The starting design was a nanobody (VHH) modelled against glutaredoxin, where it sat across a helix and the neighbouring strands.

Target sequence: MSDFDQVPGEEPQVDERPRVTVYVKPSGKGLPVCQGCKATLRKLDEAGIPHNKIIVHDDHLELIDELKREATALGVACEMPFVHVYYPATTDETTWFGYQPDKINKLKEDHS

Starting nanobody: QVQLVESGGGLVQPGRSLRLSCAASGYTSSFTRMAWYRQAPGKQRELVASIYLFGRTEYADSVKGRFTISRDNGKNTVYLQMNSLKPEDTAVYYCNVPSENYWGQGTQVTVSS

Backbone model:
């Protein structure tokens, strides 16, 4: 028995897993249903990827400005959802807009 | 009240690395950009690197490929990993929140044999 199997039976060090945050549109405020938001959240759930959800309200002006800046930097439209991934092990961050199943599949490879 | 505290400076030989840290206290999610600047003797302070709310980064041409700006998940600590240091990197390095005009005290980096 090895104290090196820190899996004492279980988990690896939790600090190393990527941290995923999904920014979504509110519903019912005169806006259409965000199908990309639903698809993204469903895909993450099906892949077993832990994530936080943040609803971006119209009065979150600073957050909205930052989202627009990010979209401009990426050369894309600012269309929800927006996904932000933080990698604690490397301190890298990556982002995208819209439903992008290929990026979620890559995240699955990085989790469990 | 916001305070910015830099650390990690020192004297190193050319070709070596240093990692600077800037810890911010008393401030929250309003950070839209944090930046490292440097000032060499006889020169004006210049931008070295910036990191934005969602992790997008920008670098001065003179440090691209050698320096990396990053931060912790809490967004309260910003790092500058400086690789392949050259004598011309010698300067006082300052951490800054440009939109709020907050500055740290500075940390000296000296690259010399």
């Amino acid at each position: 028995m090895s104290d090196f199997d820190q899996v004492p039976g279980e988990e690896p060090q939790v600090d190393e897993r990527p941290r995923v945050t999904v920014y979504v549109k509110p519903s019912g405020k005169g806006l259409p249903v965000c199908q990309g938001c639903k698809a993204t959240l469903r895909k993450l759930d099906e892949a077993g990827i832990p994530h936080n959800k943040i609803i971006v309200h119209d009065d979150h002006l600073e957050l909205i400005d930052e989202l627009k800046r990010e979209a401009t930097a990426l050369g894309v439209a600012c269309e929800m959802p927006f996904v932000h991934v933080y990698y604690p092990a490397t301190t890298d961050e990556t982002t995208w807009f819209g439903y992008q199943p290929d990026k979620i599949n890559k995240l699955k490879e990085d989790h469990s | 009240q916001v305070q910015l505290v830099e650390s990690g400076g020192g004297l190193v030989q050319p070709g070596r690395s240093l990692r600077l840290s800037c810890a911010a206290s008393g401030y929250t999610s309003s950070f839209t950009r944090m930046a490292w600047y440097r000032q060499a003797p006889g020169k004006q302070r210049e931008l070295v690197a910036s990191i934005y709310l969602f992790g997008r980064t920008e670098y001065a041409d003179s440090v691209k490929g050698r320096f990396t700006i990053s931060r912790d998940n809490g967004k309260n600590t910003v790092y500058l990993q400086m690789n392949s240091l050259k004598p011309e990197d010698t300067a006082v390095y300052y951490c800054n929140v440009p939109s709020e005009n907050y500055w740290g005290q500075g940390t000296q980096v000296t690259v010399s044999s």

Residues are numbered sequentially along each chain, not by an antibody scheme. All structures and binding effects described here were computed, not measured.

CDR2 supplied most of the contact. Its F54 nestled among target Y23, E66, L67, E70, F82 and H84, while R56 formed a salt bridge with target E70. Binder T32 and L53 rested against target E66, and binder Y52 against target R69. In the framework, R71 paired with target E93 and N73 met target R19 and Y86. Each step edited the parent sequence, the best design up to that point.

## Step 1: CDR1 and CDR3

Y27→Q, T32→I, R33→S and E100→G together gave a better predicted binder and were carried forward. S33 hydrogen-bonded to target E66, whereas the arginine had lacked a steady partner. Position 32 lost its contact with E66, and binder F31 reached target H84 and Y86. Positions 27 and 100 made no lasting contact before or after. The small hydroxyl plausibly suited the carboxylate, but no edit was isolated.

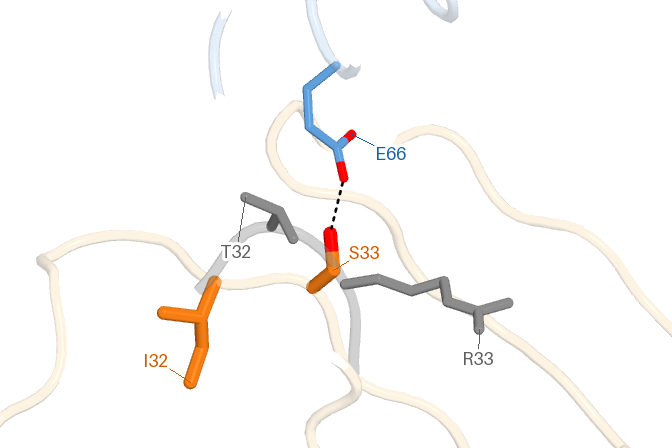
T32→I and R33→S beside target E66, with old side chains gray, new ones orange and target residues blue. These views use one predicted model apiece and draw its polar contacts as dashes; the text counts only contacts that most of the models share.

## Step 2: Positions 52 and 53

Y52→L with L53→M ranked higher and became the parent sequence. L52 still lay against target R69, while M53 touched target L63 as well as E66. The pose shifted: binder S33 added a backbone hydrogen bond to E66 and F54 gained target E70 and T95, although binder F31 lost its contacts and R56 left target A73. These aliphatic side chains may have let the loop settle better against the helix.

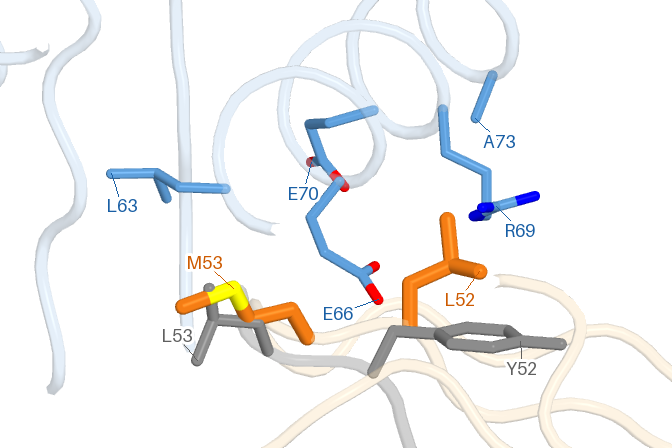
Y52→L and L53→M near target L63, E66 and R69.

## Step 3: CDR2 and CDR3

L52→D, F54→W, G55→D and S99→D were predicted to be severely damaging. No reliable pose emerged. The edits enlarged the closely surrounded ring at 54 and added acids to an interface already rich in them: binder G55 had skirted target E93, and S99 target E62, D65 and E66. Crowding and repulsion were both plausible.

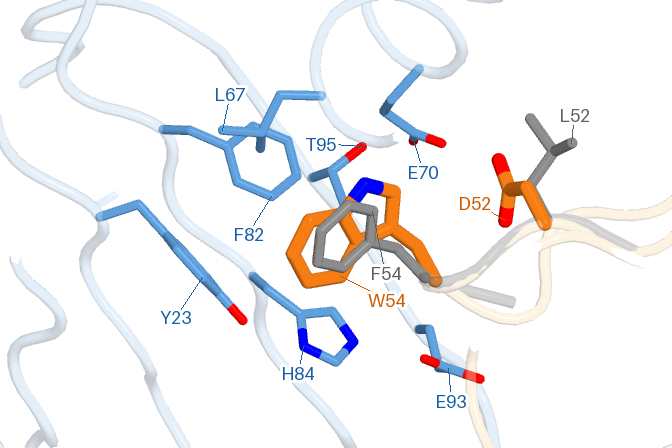
F54→W and L52→D overlaid on the parent pose, with target Y23, E70, F82 and H84.

## Step 4: Position 31

F31→G was predicted to be advantageous and was kept. Neither residue held a steady target contact, yet binder S29 now hydrogen-bonded to target E62 and I32 leaned against it, while M53 lost target L63. The benefit seemed indirect: glycine may have freed CDR1 to approach the helix.

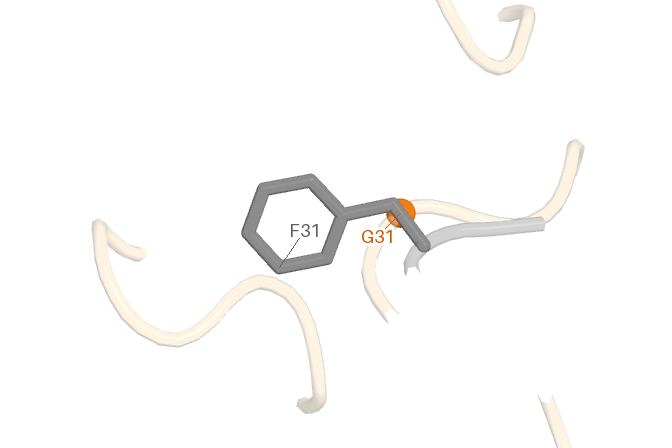
F31→G, with no target residue close enough to draw.

## Step 5: Positions 53 and 56

With M53→Y and R56→V, the design ranked far lower, and its placement became uncertain. Binder R56 had formed the salt bridge to target E70, touched L74 and hydrogen-bonded to T95. Valine lacked both the charge and the reach for this, though the bulkier ring at 53 could also have contributed.

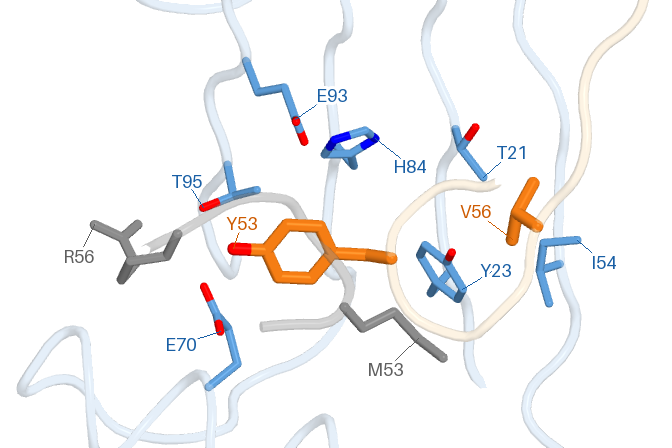
M53→Y and R56→V with target Y23, E70, H84 and T95.

## Step 6: Positions 33 and 54

S33→N and F54→N produced a much poorer predicted binder, without a dependable pose. Asparagine at 54 offered a small polar amide to the largely nonpolar pocket formed by target Y23, L67 and F82. At 33, it may have disturbed the serine's hydrogen bonds to target E66.

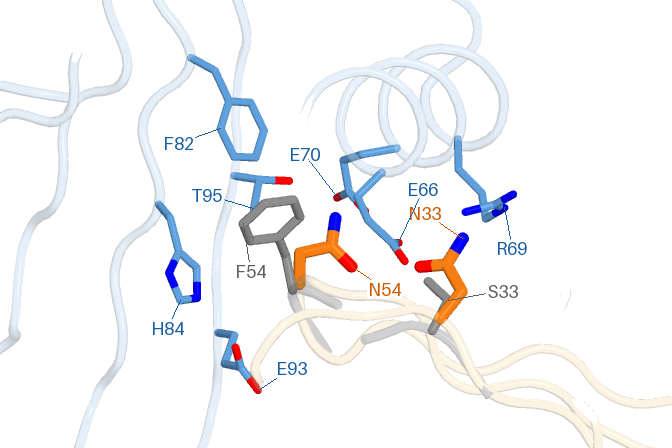
F54→N and S33→N overlaid on the parent pose, with target E66, E70, F82 and H84.

## Step 7: CDR1 and CDR2

The combination of I32→D, L52→E, M53→D and R56→M was predicted to bind far more weakly. No convincing complex formed. Carboxylates replaced nonpolar side chains that had lain against target E62, R69 and E66, and the partner for target E70 lost its charge. Repulsion probably outweighed any attraction to R69.

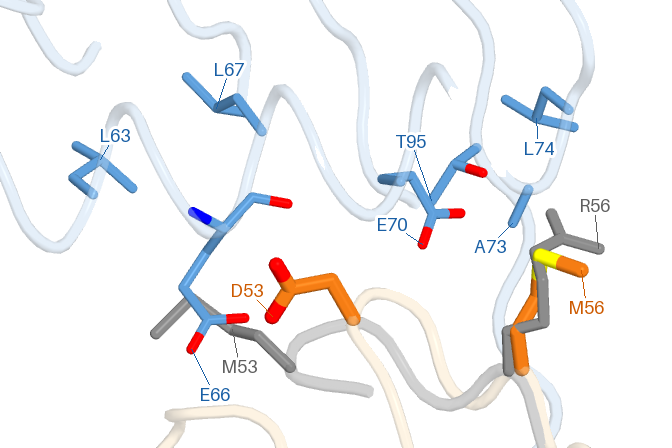
M53→D and R56→M overlaid on the parent pose, with target E66, E70 and L74.

## Step 8: Edits across the loops

S33→N, G55→Y, R56→K and S99→D ranked far below the parent sequence, leaving the pose unresolved. Lysine preserved the charge at 56, but not arginine's broad hydrogen-bonding group. With added bulk at 55, an altered partner for target E66 and a new acid near target D65, the cause could not be assigned.

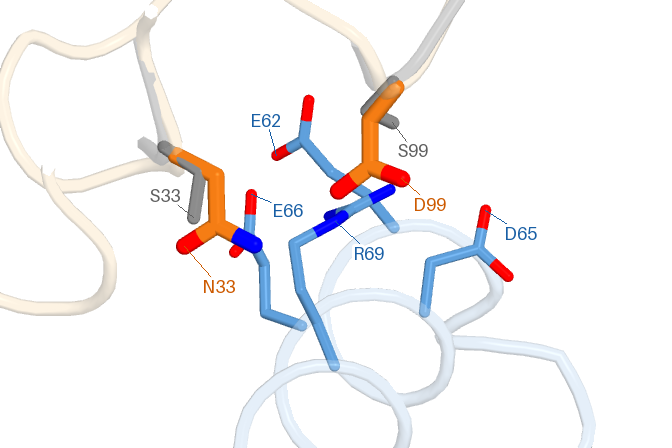
S99→D and S33→N overlaid on the parent pose, with target E62, D65 and E66.

## Step 9: Position 32

I32→D alone was predicted to be highly damaging. The isoleucine had rested against target E62, whereas aspartate found no steady partner. The pose shifted, and binder S29 and S33 lost hydrogen bonds to target E62 and E66. New contacts with target A73, Y86 and E93 did not compensate. Like charges probably pushed CDR1 off the helix.

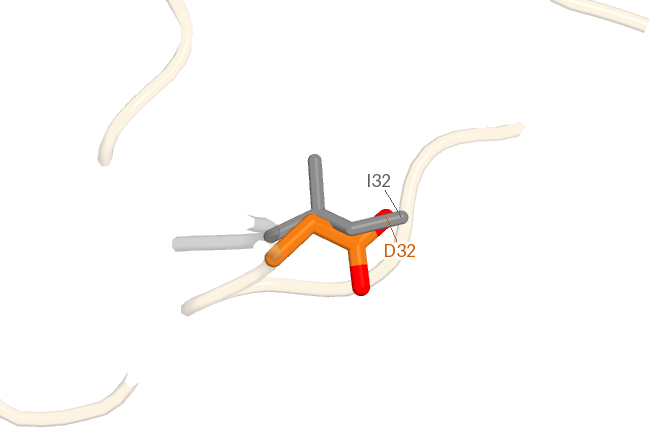
I32→D, with the old binder overlaid on the new pose and no target residue near enough to draw.

## Step 10: Positions 29, 32, 56 and 99

S29→N, I32→K, R56→I and S99→H made a far poorer predicted binder that could not be placed reliably. Lysine might have complemented target E62, but the same variant replaced the serine bonded to that residue and removed the salt bridge to target E70. Any benefit from the charge was hidden.

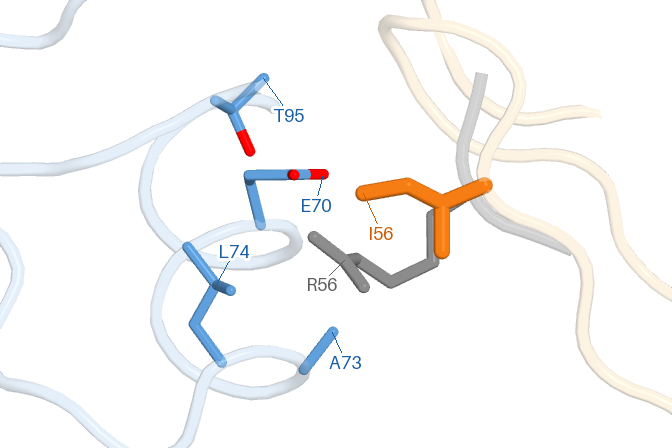
R56→I overlaid on the parent pose, with target E70, L74 and T95.

## Step 11: Positions 32 and 54

After I32→V and F54→V, predicted binding was much weaker. The nanobody adopted a different pose, with V32 away from target E62 and only brushing target Y23 and I54. Of the phenylalanine's partners, binder V54 retained only target E70. Both edits preserved nonpolar character, suggesting that size and shape also mattered.

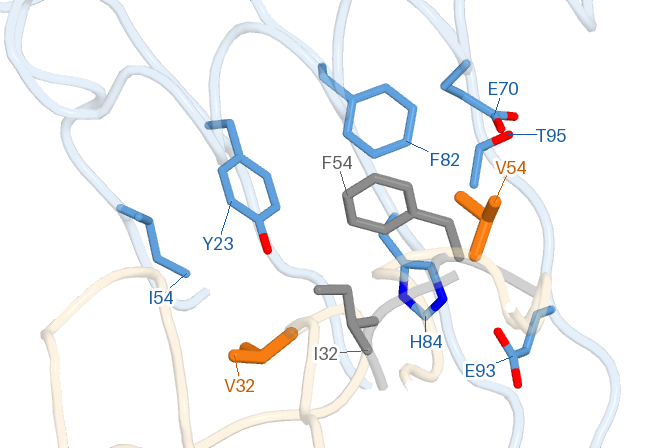
F54→V and I32→V with target Y23, I54, E70 and F82.

## Step 12: Positions 29 and 32

S29→M with I32→E ranked far lower. Both positions lost hold of target E62, and in the shifted pose binder S33 also released target E66. Framework contacts with target T91 and E93 appeared instead. The pattern echoed I32→D and fitted repulsion between acids, although losing the hydroxyl at 29 may have added to it.

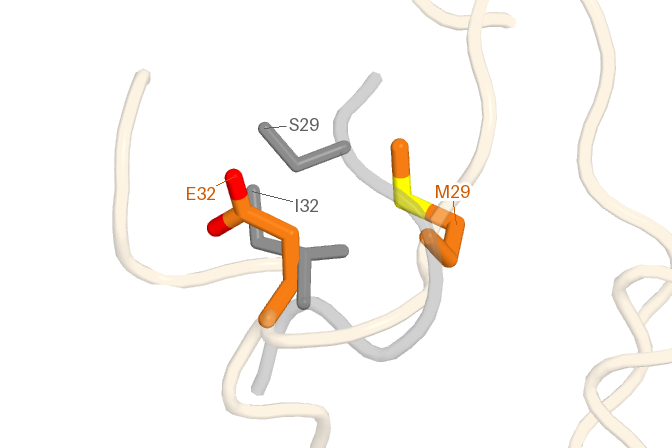
I32→E and S29→M, with the old binder overlaid on the new pose and no target residue in range.

## Step 13: Positions 32 and 52

I32→T and L52→Y, both returns to starting residues, gave a poorer predicted binder. T32 traded contact with target E62 for a hydrogen bond to E66, and Y52 touched target A73 as well as R69. Binder F54, however, lost target T95. The added contacts may have come at the expense of the ring's fit.

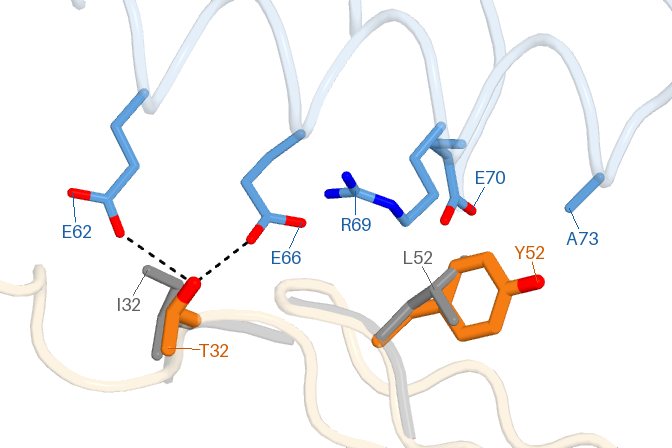
L52→Y and I32→T with target E62, E66, R69 and A73.

## Step 14: Positions 53 and 56

M53→N and R56→L were predicted to be very damaging. In a different pose, N53 hydrogen-bonded to target E93 instead of lying against E66, and L56 merely grazed target T21, Y23, I54 and H84. Losing the salt bridge to target E70 may have helped dislodge the loop.

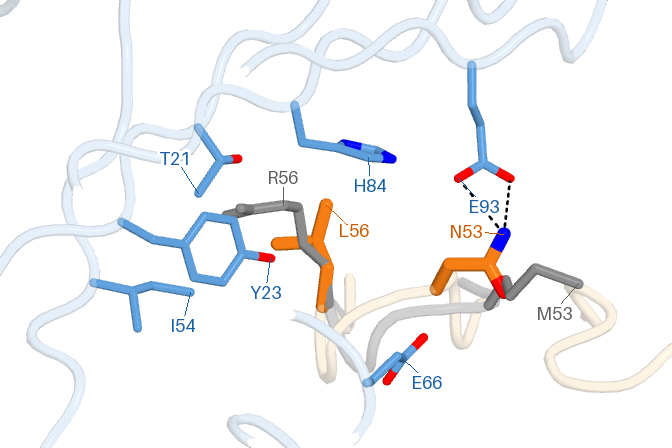
R56→L and M53→N, with the old binder overlaid on the new pose, near target Y23, E66, H84 and E93.

## Step 15: Position 55

G55→I by itself ranked far lower and yielded no trustworthy pose. The glycine had made only glancing contact with target E93, so lost contacts did not explain the result. Between binder F54 and R56, the loop probably needed glycine's backbone freedom or had no room for a side chain.

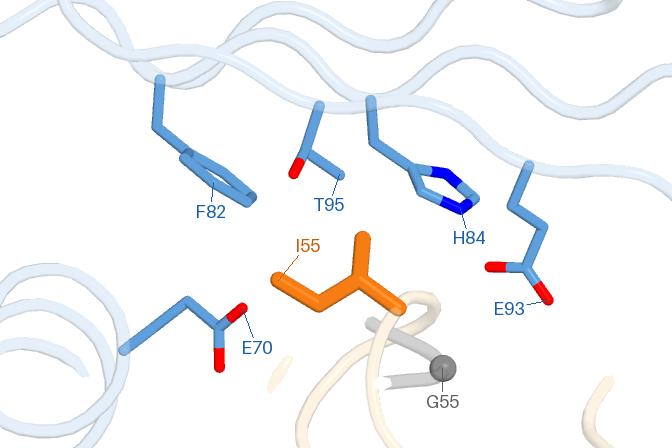
G55→I with target E70, H84, E93 and T95.

## Step 16: Positions 54 and 55

The variant with F54→Y and G55→N was predicted to bind much more weakly. The pose changed, and Y54 lay outside the pocket, hydrogen-bonding to target E93 and T95, while N55 stayed at the fringe of E93. Either the added hydroxyl or the loss of glycine could have displaced the ring.

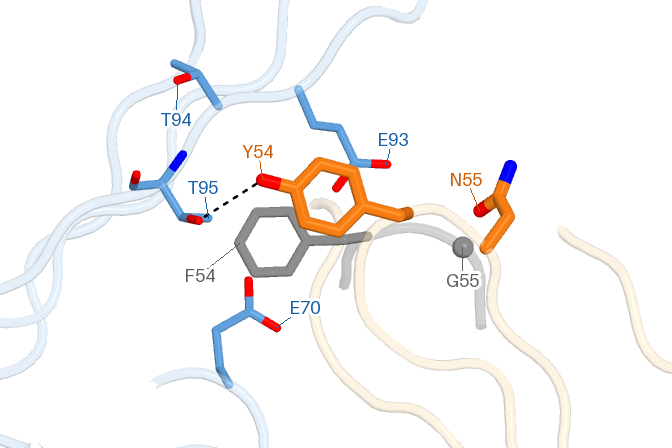
F54→Y and G55→N, with the old binder overlaid on the new pose, near target E70, E93 and T95.

## Step 17: Positions 53 to 56

M53→Y, F54→L, G55→Y and R56→Y together ranked far lower, with no credible binding arrangement. The edits removed the ring beside target F82, the flexible glycine and the charge facing target E70. The tyrosines probably could not reproduce that combination of shape and charge.

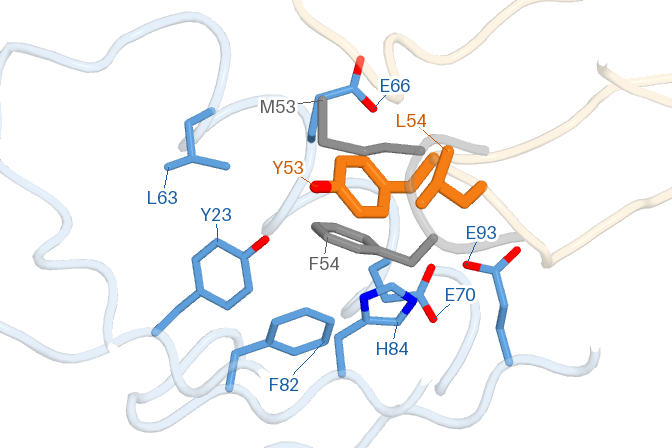
F54→L and M53→Y overlaid on the parent pose, with target Y23, E66, F82 and H84.

## Step 18: Position 33

S33→H was a much poorer predicted binder. Histidine only skimmed target E66 and R69, where serine had bonded to E66 through both backbone and side chain. As the pose shifted, CDR1 lost target E62 and binder F54 lost target T95. The ring was probably too large for so close an approach.

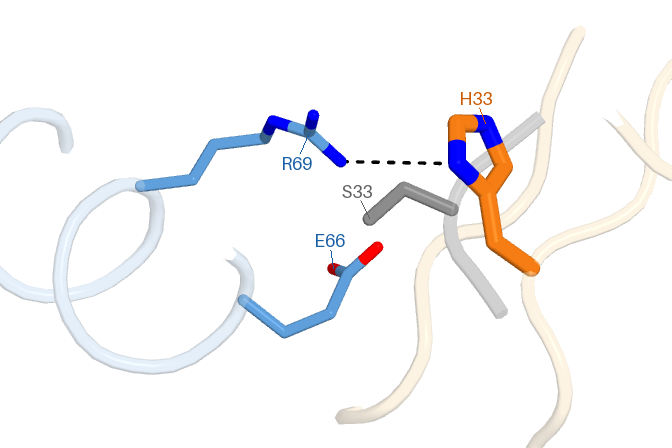
S33→H beside target E66 and R69.

## What the predictions favored

The best design came from step 4 and carried Y27→Q, F31→G, T32→I, R33→S, Y52→L, L53→M and E100→G. It ranked far above the start, with a confidently modelled interface.

Final nanobody: QVQLVESGGGLVQPGRSLRLSCAASGQTSSGISMAWYRQAPGKQRELVASILMFGRTEYADSVKGRFTISRDNGKNTVYLQMNSLKPEDTAVYYCNVPSGNYWGQGTQVTVSS

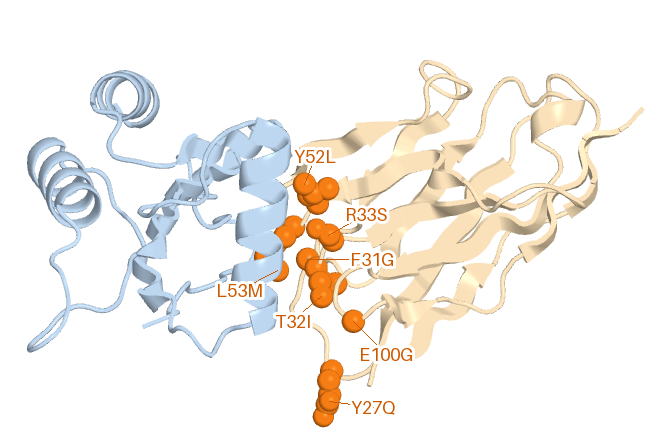
The final complex, with the target pale blue, the binder pale orange and side chains that differ from the start as orange spheres.

In CDR2, the predictions favored phenylalanine at 54 for the pocket lined by target Y23, L67, F82 and H84, glycine at 55, and arginine at 56 for target E70 and T95. Aliphatic L52 and M53 suited target R69 and E66. In CDR1, they favored serines at 29 and 33 to hydrogen-bond with target E62 and E66, nonpolar isoleucine at 32, and glycine at 31.

Only positions 31, 32, 33 and 55 were edited alone, so the other preferences were less certain. The predictions argued against acids facing the acidic helix, bulk at 33 or 55, and giving up F54 or R56.